# Antibody Fv variants against a HicB-like antitoxin

The target is a HicB-like antitoxin domain-containing protein from the Terrabacteria group.

Target sequence: MKYAVVYERTPNNYCAYAPDLPGCISTGKTWDDVREMIQEAITFHLEDMAENGEPVLLPRMSVGDAMAYHVESLSQAGEDIPDLETTFGTVEVEVATATSTAAPA

Starting Fv, numbered sequentially along each chain: VH: QVHLVQSGSELKKPGASVKVSCKASGYTKIGFFIKWVRQAPGQGLEWMGWINSDDGDFAYAQGFTGRFVFSLDTSVDTAFLEISSLKTEDTGIYYCATNGRKKKGGEYSFLSAIRVWGRGTLVTVSS VL: QSVLTQPPSASGTPGQSVNISCSGSSSLIELFSVYWYQQLPGTAPKLLIYRNTVRPSGVPDRFSGSKSDTSASLAISGLRSEDEADYYCATAYPRGVEFLFGGGTKLTVL

The two are predicted to dock like this:
Amino acid sequence: MKYAVVYERTPNNYCAYAPDLPGCISTGKTWDDVREMIQEAITFHLEDMAENGEPVLLPRMSVGDAMAYHVESLSQAGEDIPDLETTFGTVEVEVATATSTAAPA
Amino acid sequence: QVHLVQSGSELKKPGASVKVSCKASGYTKIGFFIKWVRQAPGQGLEWMGWINSDDGDFAYAQGFTGRFVFSLDTSVDTAFLEISSLKTEDTGIYYCATNGRKKKGGEYSFLSAIRVWGRGTLVTVSS
Amino acid sequence: QSVLTQPPSASGTPGQSVNISCSGSSSLIELFSVYWYQQLPGTAPKLLIYRNTVRPSGVPDRFSGSKSDTSASLAISGLRSEDEADYYCATAYPRGVEFLFGGGTKLTVL
């Protein structure tokens, strides 16, 4: 499954988040690091959801949807959240069938 | 199991400085992000910012960019909050907190939930 | 002013249900994850709900969270006297692991 990802350059590092997975974030010292870390973050987030009996959150946003999400979140956050250098992409993760079937409601 | 042990209460006069400590115990490594939260007497929780225990990266929330300094001593798994030029409105409880979950082979920034809280350090600033 | 708005107080009697609201702009509630914390008198906050609806291990199922486009709600069923506490909603910004806390709700159990 492919999740849209937003990457931002912060003053000291790089940050990434997946809009389809609220609270799923990672950091890294380089662009290559943060790209690797967000893949691990998404995998871990889905595993934590499965451990808590939550259904798998399938990716719903395209890259374009994630761009719109990000722009809207900046406009609503006001002047206290800077507009940082931003890149968008996708991250493919493997969704274990046993994980999704282990946690039906 | 991560536990956060904070230093004891402080009584200070305006213009002094204070340094609050937050030591990780029960697990040998301080949490991935040490987060600081202030609570003035009778008031709500106020986000102050964070410091990354692995590389010393940090961010301060708006209003905390001047007199407030986060630091680390990783040799003793301890984070610090220093407040300089104390004012009476700095009176409150200062909590350290972290995500508390350890990911196999990785960092814990992936879960933003604050799960583990220290008991808080009361700082009283009065003439 | 807090960007997450909670009623300053709520009350109920033992055995009843109560809802505590948390409202904000659509971008804060719709787009970001909502957390709930319980703070018993004289103690540190305790995580009650994360990811809008999830209870950590050890939190009774009489606590439940929900979210709509512009608001979130904490429901407490079967009220007990020990539920008398301050309750805070929060949202975790996806950027830089930041939190925004609501102003808090003082729950009184009569």
């Amino acid at each position: 499954m492919k999740y849209a990802v937003v990457y931002e350059r912060t003053p000291n590092n790089y940050c990434a988040y997946a809009p389809d997975l609220p609270g799923c974030i990672s950091t890294g010292k380089t662009w290559d690091d943060v790209r690797e870390m967000i893949q691990e973050a998404i995998t871990f987030h889905l595993e934590d959801m499965a451990e808590n009996g939550e259904p798998v959150l399938l990716p719903r946003m395209s890259v374009g949807d994630a761009m719109a999400y990000h722009v809207e979140s900046l406009s609503q956050a006001g002047e206290d959240i800077p507009d940082l250098e931003t890149t968008f992409g996708t991250v493919e993760v493997e969704v274990a069938t046993a994980t999704s079937t282990a946690a039906p409601a | 199991q991560v536990h956060l042990v904070q230093s004891g209460s402080e009584l200070k006069k305006p213009g002094a400085s204070v340094k609050v400590s937050c030591k990780a115990s029960g697990y040998t490594k301080i949490g991935f992000f040490i987060k600081w939260v202030r609570q003035a007497p009778g008031q709500g929780l106020e986000w102050m910012g964070w410091i990354n225990s692995d590389d010393g990266d940090f961010a301060y929330a708006q209003g905390f960019t001047g007199r407030f300094v986060f630091s680390l001593d990783t040799s003793v798994d301890t984070a610090f909050l220093e407040i300089s030029s104390l004012k009476t409105e700095d009176t409150g409880i200062y909590y350290c907190a972290t995500n508390g979950r350890k990911k196999k082979g990785g960092e814990y920034s992936f879960l933003s939930a604050i799960r583990v809280w220290g008991r808080g350090t009361l700082v009283t600033v009065s003439s | 002013q807090s960007v997450l708005t909670q009623p300053p107080s709520a009350s109920g009697t033992p055995g009843q249900s109560v809802n505590i609201s948390c409202s904000g702009s659509s971008s804060l509630i719709e787009l970001f994850s909502v957390y709930w914390y319980q703070q018993l008198p004289g103690t540190a906050p305790k995580l009650l709900i994360y990811r809008n609806t999830v209870r950590p291990s050890g939190v009774p199922d009489r606590f439940s969270g929900s979210k709509s486009d512009t608001s979130a709600s904490l429901a407490i069923s079967g009220l007990r006297s020990e539920d008398e506490a301050d309750y805070y909603c929060a949202t975790a910004y996806p950027r830089g692991v930041e939190f925004l806390f609501g102003g808090g709700t003082k729950l009184t159990v009569l």

All structures, and every gain, loss or tie described here, are computed rather than measured.

## The light-chain CDR2 and heavy-chain CDR2

The first variant carries light-chain Arg51→Gln, replacing a residue that forms salt bridges with target Asp48 and Glu54. It scores below the starting design, which remains the baseline. No reliable pose emerges, plausibly because a neutral amide cannot pair with two carboxylates as arginine does.

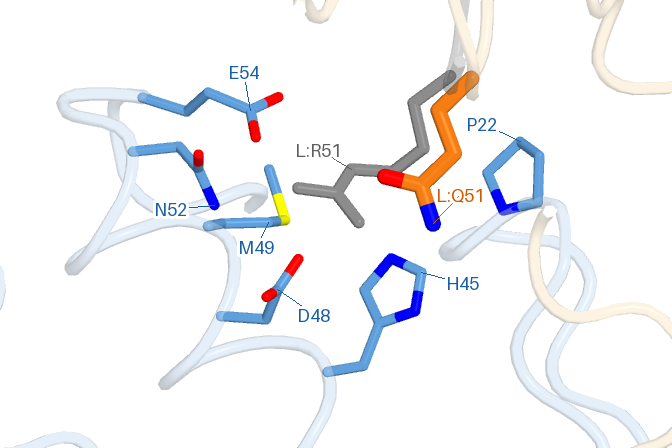
Light-chain Arg51→Gln is overlaid on the earlier pose near target Asp48 and Glu54, with the old side chain gray, the new one orange and target residues blue. The close-ups each come from a single predicted structure, whose polar contacts are dashed; the text counts only contacts that most of the models share.

Heavy-chain Asp57→Phe alters a hydrogen-bond partner of target Asn13. The variant ranks about level and is not kept. The ring lies against target Asn12, Asn13 and Lys29, so added packing may offset the lost bond.

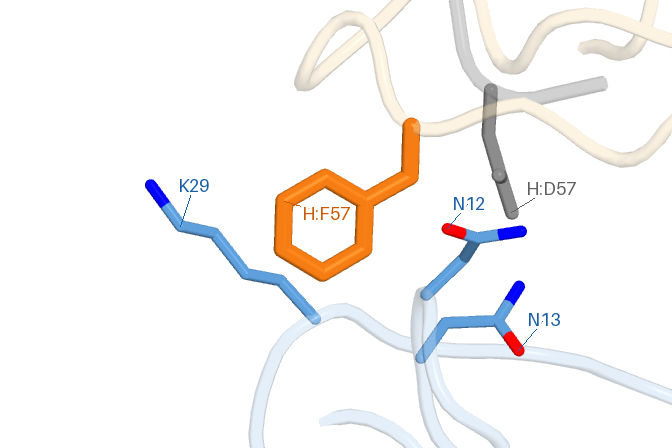
Heavy-chain Asp57→Phe is shown with target Asn12, Asn13 and Lys29.

## The light-chain CDR1 and other central loops

Light-chain Ser33 rests against target Pro22. Ser33→Asn leaves the prediction essentially unchanged and is set aside. The amide hydrogen-bonds to the Pro22 backbone and light-chain Pro94 gains contact with target Ser73, without evident benefit.

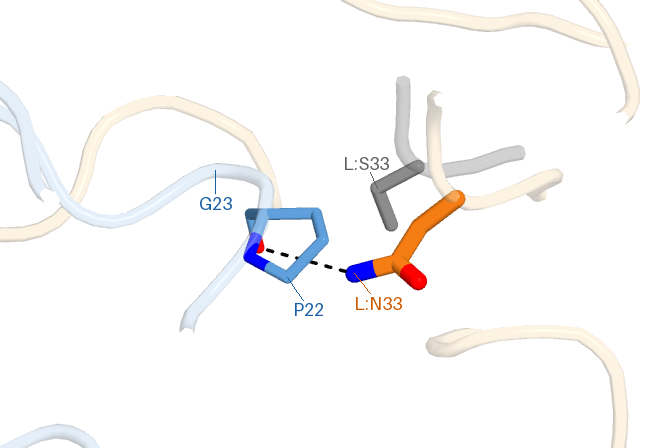
Light-chain Ser33→Asn is shown with target Pro22 and Gly23.

The next variant combines heavy-chain Phe110→Arg/Leu111→Tyr with light-chain Ser27→His/Leu31→Tyr. In the baseline, Phe110 touches target Ser26, Glu40, Ala41 and Phe44, and Leu111 also meets Phe44. Ser27 contacts target Gln76, while Leu31 lies against Tyr69, Glu72 and Ser73 and hydrogen-bonds to Tyr69 through its backbone. The combination comes out behind and is dropped. Its placement is uncertain; disturbing the hydrophobic cover on Phe44 may contribute, but no single mutation can be blamed.

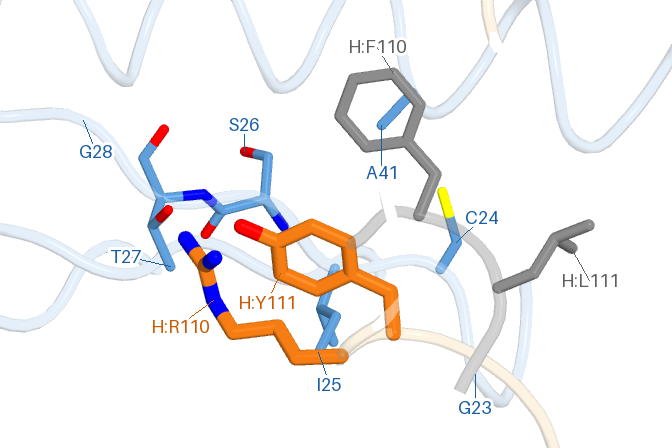
Heavy-chain Phe110→Arg/Leu111→Tyr is overlaid on the earlier pose near target Ile25, Ser26, Thr27 and Ala41.

Light-chain Arg51→Lys revisits the residue bridging target Asp48 and Glu54. This variant ranks lower, so arginine stays. Again the model finds no dependable pose. Positive charge alone appears insufficient, and the broad guanidinium group may be needed to span both acids.

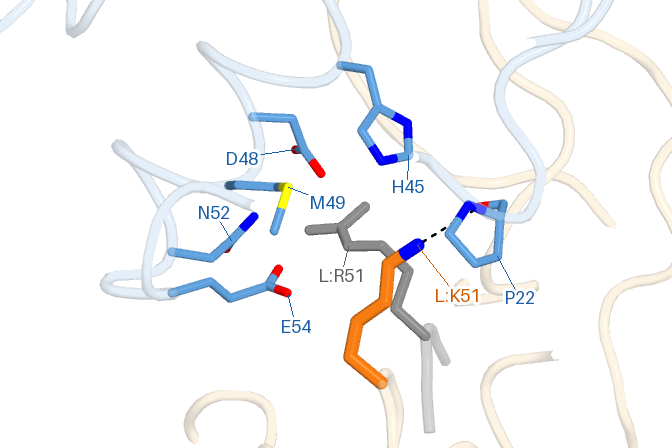
Light-chain Arg51→Lys is shown with target Asp48, Asn52 and Glu54.

Light-chain Ser33→Glu places an acid where serine touches target Pro22. The result is roughly a tie, and the baseline stands. Glutamate keeps that contact while heavy-chain Phe110 loses target Ala41, suggesting that this pose can accommodate a long, flexible side chain here.

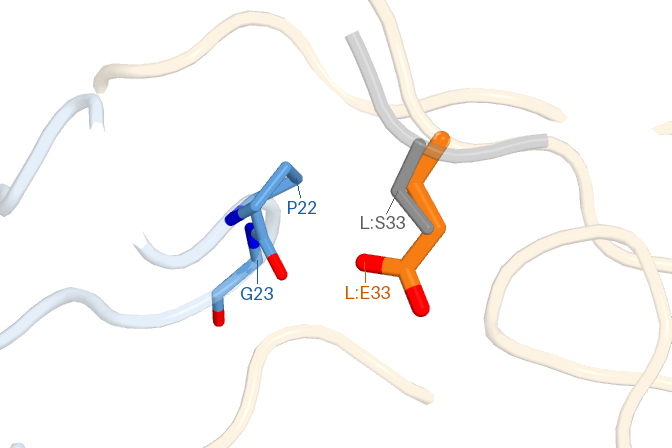
Light-chain Ser33→Glu is shown beside target Pro22 and Gly23.

Light-chain Leu31→Arg changes the residue lying on target Tyr69, Glu72 and Ser73. It comes out ahead in the prediction and becomes the baseline. Arginine still packs against Tyr69 and Glu72 and adds a salt bridge to the latter. The pose also shifts: heavy-chain Ser109 takes over target Ala41 from Phe110, which reaches target Asp48, and light-chain Ser33 bonds to the target Pro22 backbone. The gain may owe more to this resettling than to the salt bridge.

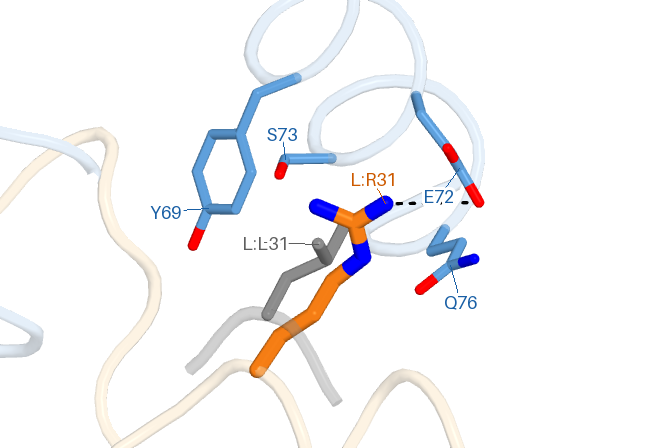
Light-chain Leu31→Arg is shown with target Tyr69, Glu72, Ser73 and Gln76.

## The CDR3 loops

Light-chain Tyr93→Arg replaces a ring that now touches target Ala77. The variant scores above the baseline and is carried forward. Arginine pairs with target Glu79, heavy-chain Trp50 gains target Thr27, and heavy-chain Arg101 gains target Phe44 and a salt bridge to Glu51. A cation plausibly suits this acidic stretch, although the benefit may lie in the distant changes.

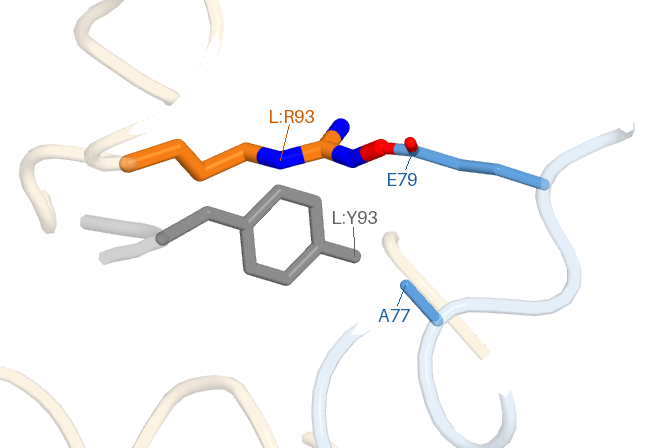
Light-chain Tyr93→Arg is shown with target Ala77 and Glu79.

Heavy-chain Ser109 only grazes target Ile25, Ala41, Phe44 and His45. With Ser109→Tyr, the design falls far behind, and the mutation is discarded. Tyrosine merely brushes Phe44. Heavy-chain Arg101 loses that residue and its salt bridges to target Asp48 and Glu51, which pass to heavy-chain Lys102. The loop seems to rearrange, but the contacts do not explain so large a drop.

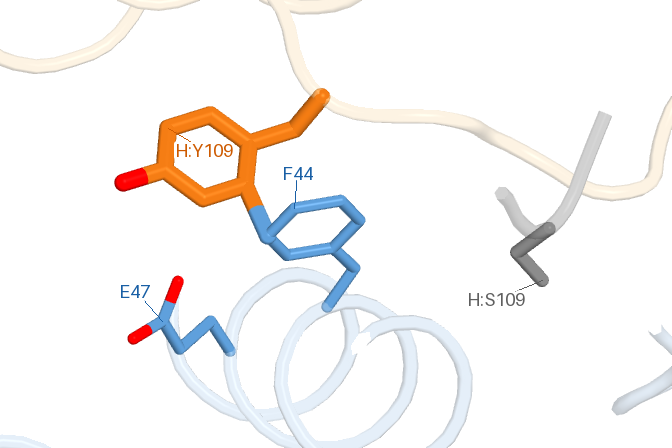
Heavy-chain Ser109→Tyr is shown near target Phe44 and Glu47, with the old binder overlaid on the new pose.

## The heavy-chain CDR2 edge

Heavy-chain Asp55→Gly removes a side chain that touches target Lys29 and sits near the like charge of target Asp33. The ranking barely moves, so aspartate is retained. The backbone hydrogen bond to Lys29 survives, although positions 55 and 57 both stop packing against it. Relief of repulsion may balance that loss.

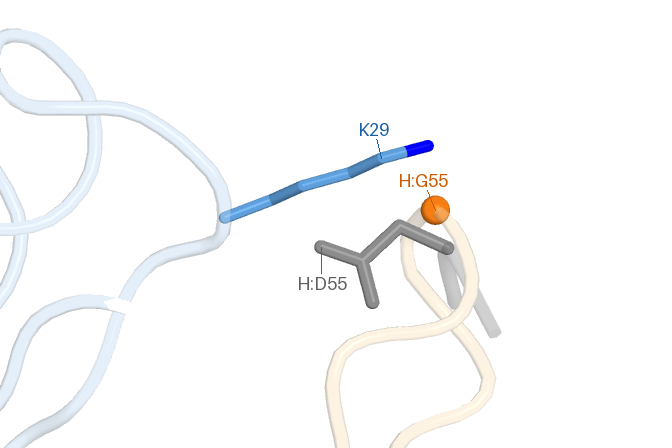
Heavy-chain Asp55→Gly is shown with target Lys29.

Heavy-chain Asp57→Asn neutralizes a residue that hydrogen-bonds to target Asn13 and contacts Lys29. It ranks higher and joins the baseline. Both interactions persist, and heavy-chain Phe58 adds a backbone bond to Asn13. Heavy-chain Phe33 reaches target Thr27 and light-chain Pro94 reaches target Ile25, while heavy-chain Arg101 releases target Glu51. Shedding charge while keeping the hydrogen bond, which phenylalanine cannot do, probably helps the loop settle.

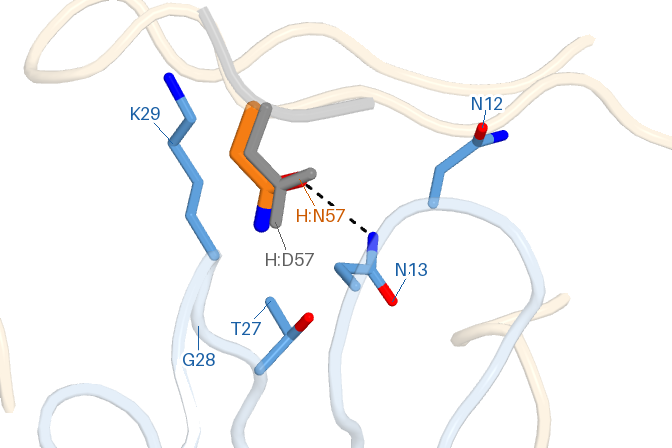
Heavy-chain Asp57→Asn is shown with target Asn12, Asn13, Thr27 and Lys29.

## The light chain around target Pro22, Ile25 and Tyr69

Light-chain Ser33→Asp alters a residue that now hydrogen-bonds to the target Pro22 backbone. The variant scores far below the baseline and is not adopted. Aspartate touches Pro22 without bonding, and despite some new heavy-chain CDR3 contacts, heavy-chain Phe33 loses target Thr27 and Asn57 loses its bond to target Asn13. A short carboxylate may sit poorly beside a backbone carbonyl. The longer glutamate was tolerated, though in an earlier pose lacking this bond.

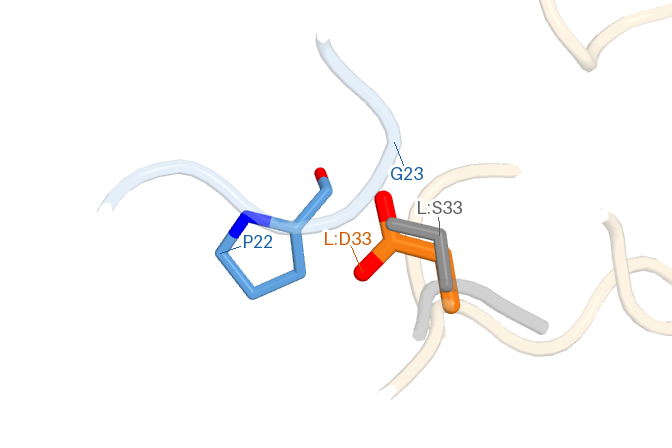
Light-chain Ser33→Asp is shown with target Pro22 and Gly23.

Light-chain Pro94 packs against target Tyr17 and Ile25. Pro94→Glu ranks much lower, and proline is kept. Glutamate meets the same two residues, but heavy-chain Asp55, Asn57 and Phe58 lose their hydrogen bonds to target Lys29 and Asn13. Giving up a rigid, nonpolar ring on this hydrophobic patch may unsettle the wider interface.

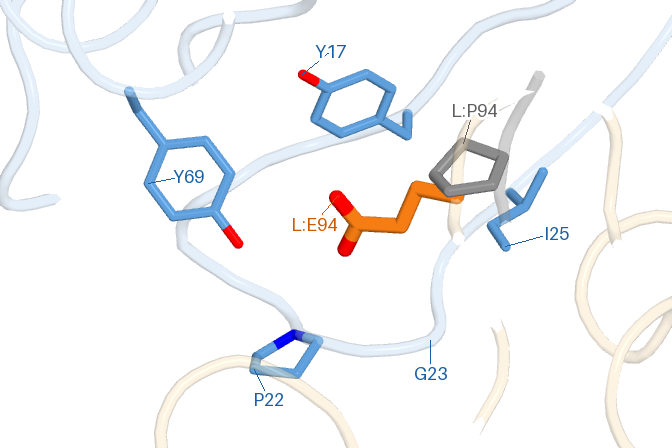
Light-chain Pro94→Glu is shown with target Tyr17, Pro22, Ile25 and Tyr69.

Light-chain Pro94→Trp puts an aromatic residue on the same Tyr17 and Ile25 patch of the target. It comes out far behind, leaving the baseline unchanged. Tryptophan additionally reaches target Glu8, His70 and Leu74, yet heavy-chain Phe110 loses target Phe44 and Asp48. Both substitutions suggest that proline's compact shape or backbone constraint matters more than contact area.

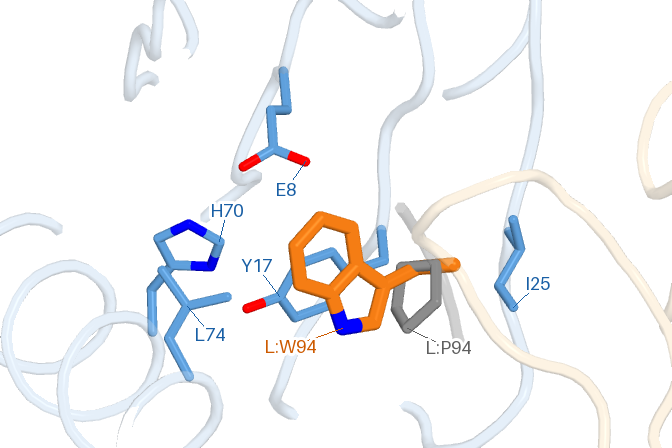
Light-chain Pro94→Trp is shown with target Glu8, Tyr17, Ile25, His70 and Leu74.

Light-chain Arg31→Gly removes a side chain that bonds to target Tyr69 and Ser73 and pairs with Glu72. The prediction is about even, and arginine remains. Glycine makes no lasting contact, and light-chain Arg93 loses its salt bridge to target Glu79. Neither ion pair therefore looks essential, and the earlier gain at position 31 may have come from removing leucine.

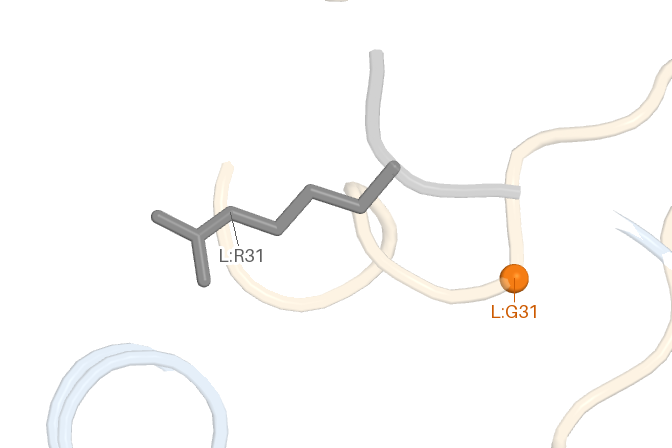
Light-chain Arg31→Gly is shown with the old binder overlaid on the new pose and no target residue near enough to draw.

## The loops around the target strands

Heavy-chain Ser53→Thr/Ser109→Phe is combined with light-chain Ala92→Val/Gly96→Asn. Ser53 has no persistent contact, and Ser109 touches target Ala41 and His45. Ala92 skims target Ile25, and Gly96 skims target Thr10 and Cys15. This variant scores above the baseline and replaces it. Val92 packs on Ile25 and Asn96 hydrogen-bonds to target Thr10 and Asn13, whereas Thr53 stays clear and Phe109 only brushes target Phe44. Heavy-chain Trp50, Leu111 and Ser112 gain target Asn13, Ser26 and Gly23, respectively, while Arg101 loses target Phe44 and Asp48. A closer fit to the strands is a plausible cause, but no mutation is tested alone.

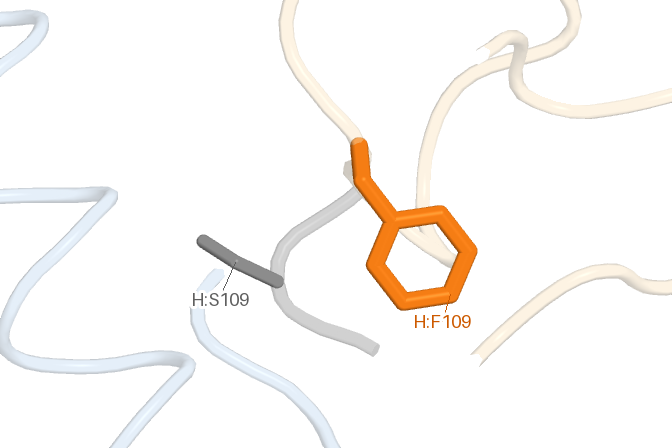
Heavy-chain Ser109→Phe is shown with the old binder overlaid on the new pose and no target residue within drawing range.

## The complex as a whole

The best design carries heavy-chain Ser53→Thr/Asp57→Asn/Ser109→Phe and light-chain Leu31→Arg/Ala92→Val/Tyr93→Arg/Gly96→Asn. It ranks far above the start, and its interface is predicted with confidence.

Final Fv: VH: QVHLVQSGSELKKPGASVKVSCKASGYTKIGFFIKWVRQAPGQGLEWMGWINTDDGNFAYAQGFTGRFVFSLDTSVDTAFLEISSLKTEDTGIYYCATNGRKKKGGEYFFLSAIRVWGRGTLVTVSS VL: QSVLTQPPSASGTPGQSVNISCSGSSSLIERFSVYWYQQLPGTAPKLLIYRNTVRPSGVPDRFSGSKSDTSASLAISGLRSEDEADYYCATVRPRNVEFLFGGGTKLTVL

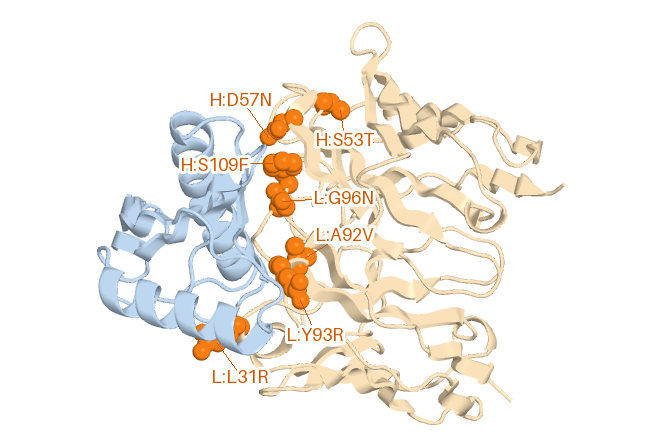
The final complex shows the target in pale blue, the binder in pale orange and side chains differing from the start as orange spheres.

The predictions favor arginine at light-chain 51, spanning target Asp48 and Glu54, and proline at light-chain 94, on target Tyr17 and Ile25. They favor a neutral amide at heavy-chain 57 beside target Asn13, and serine suffices at light-chain 33 against the target Pro22 backbone. Arginine outranks the starting residues at light-chain 31 and 93, although glycine does about as well at 31 and Arg93 has no contact in the final model.

Light-chain Val92 on target Ile25 and Asn96 on target Thr10 and Asn13 are supported only within a combination. Heavy-chain Phe110 on target Phe44 and light-chain Arg95 on target Glu8 also carry the modelled interface, without individual tests. The predictions argue against glutamine or lysine at light-chain 51, glutamate or tryptophan at 94, aspartate at 33, and tyrosine at heavy-chain 109.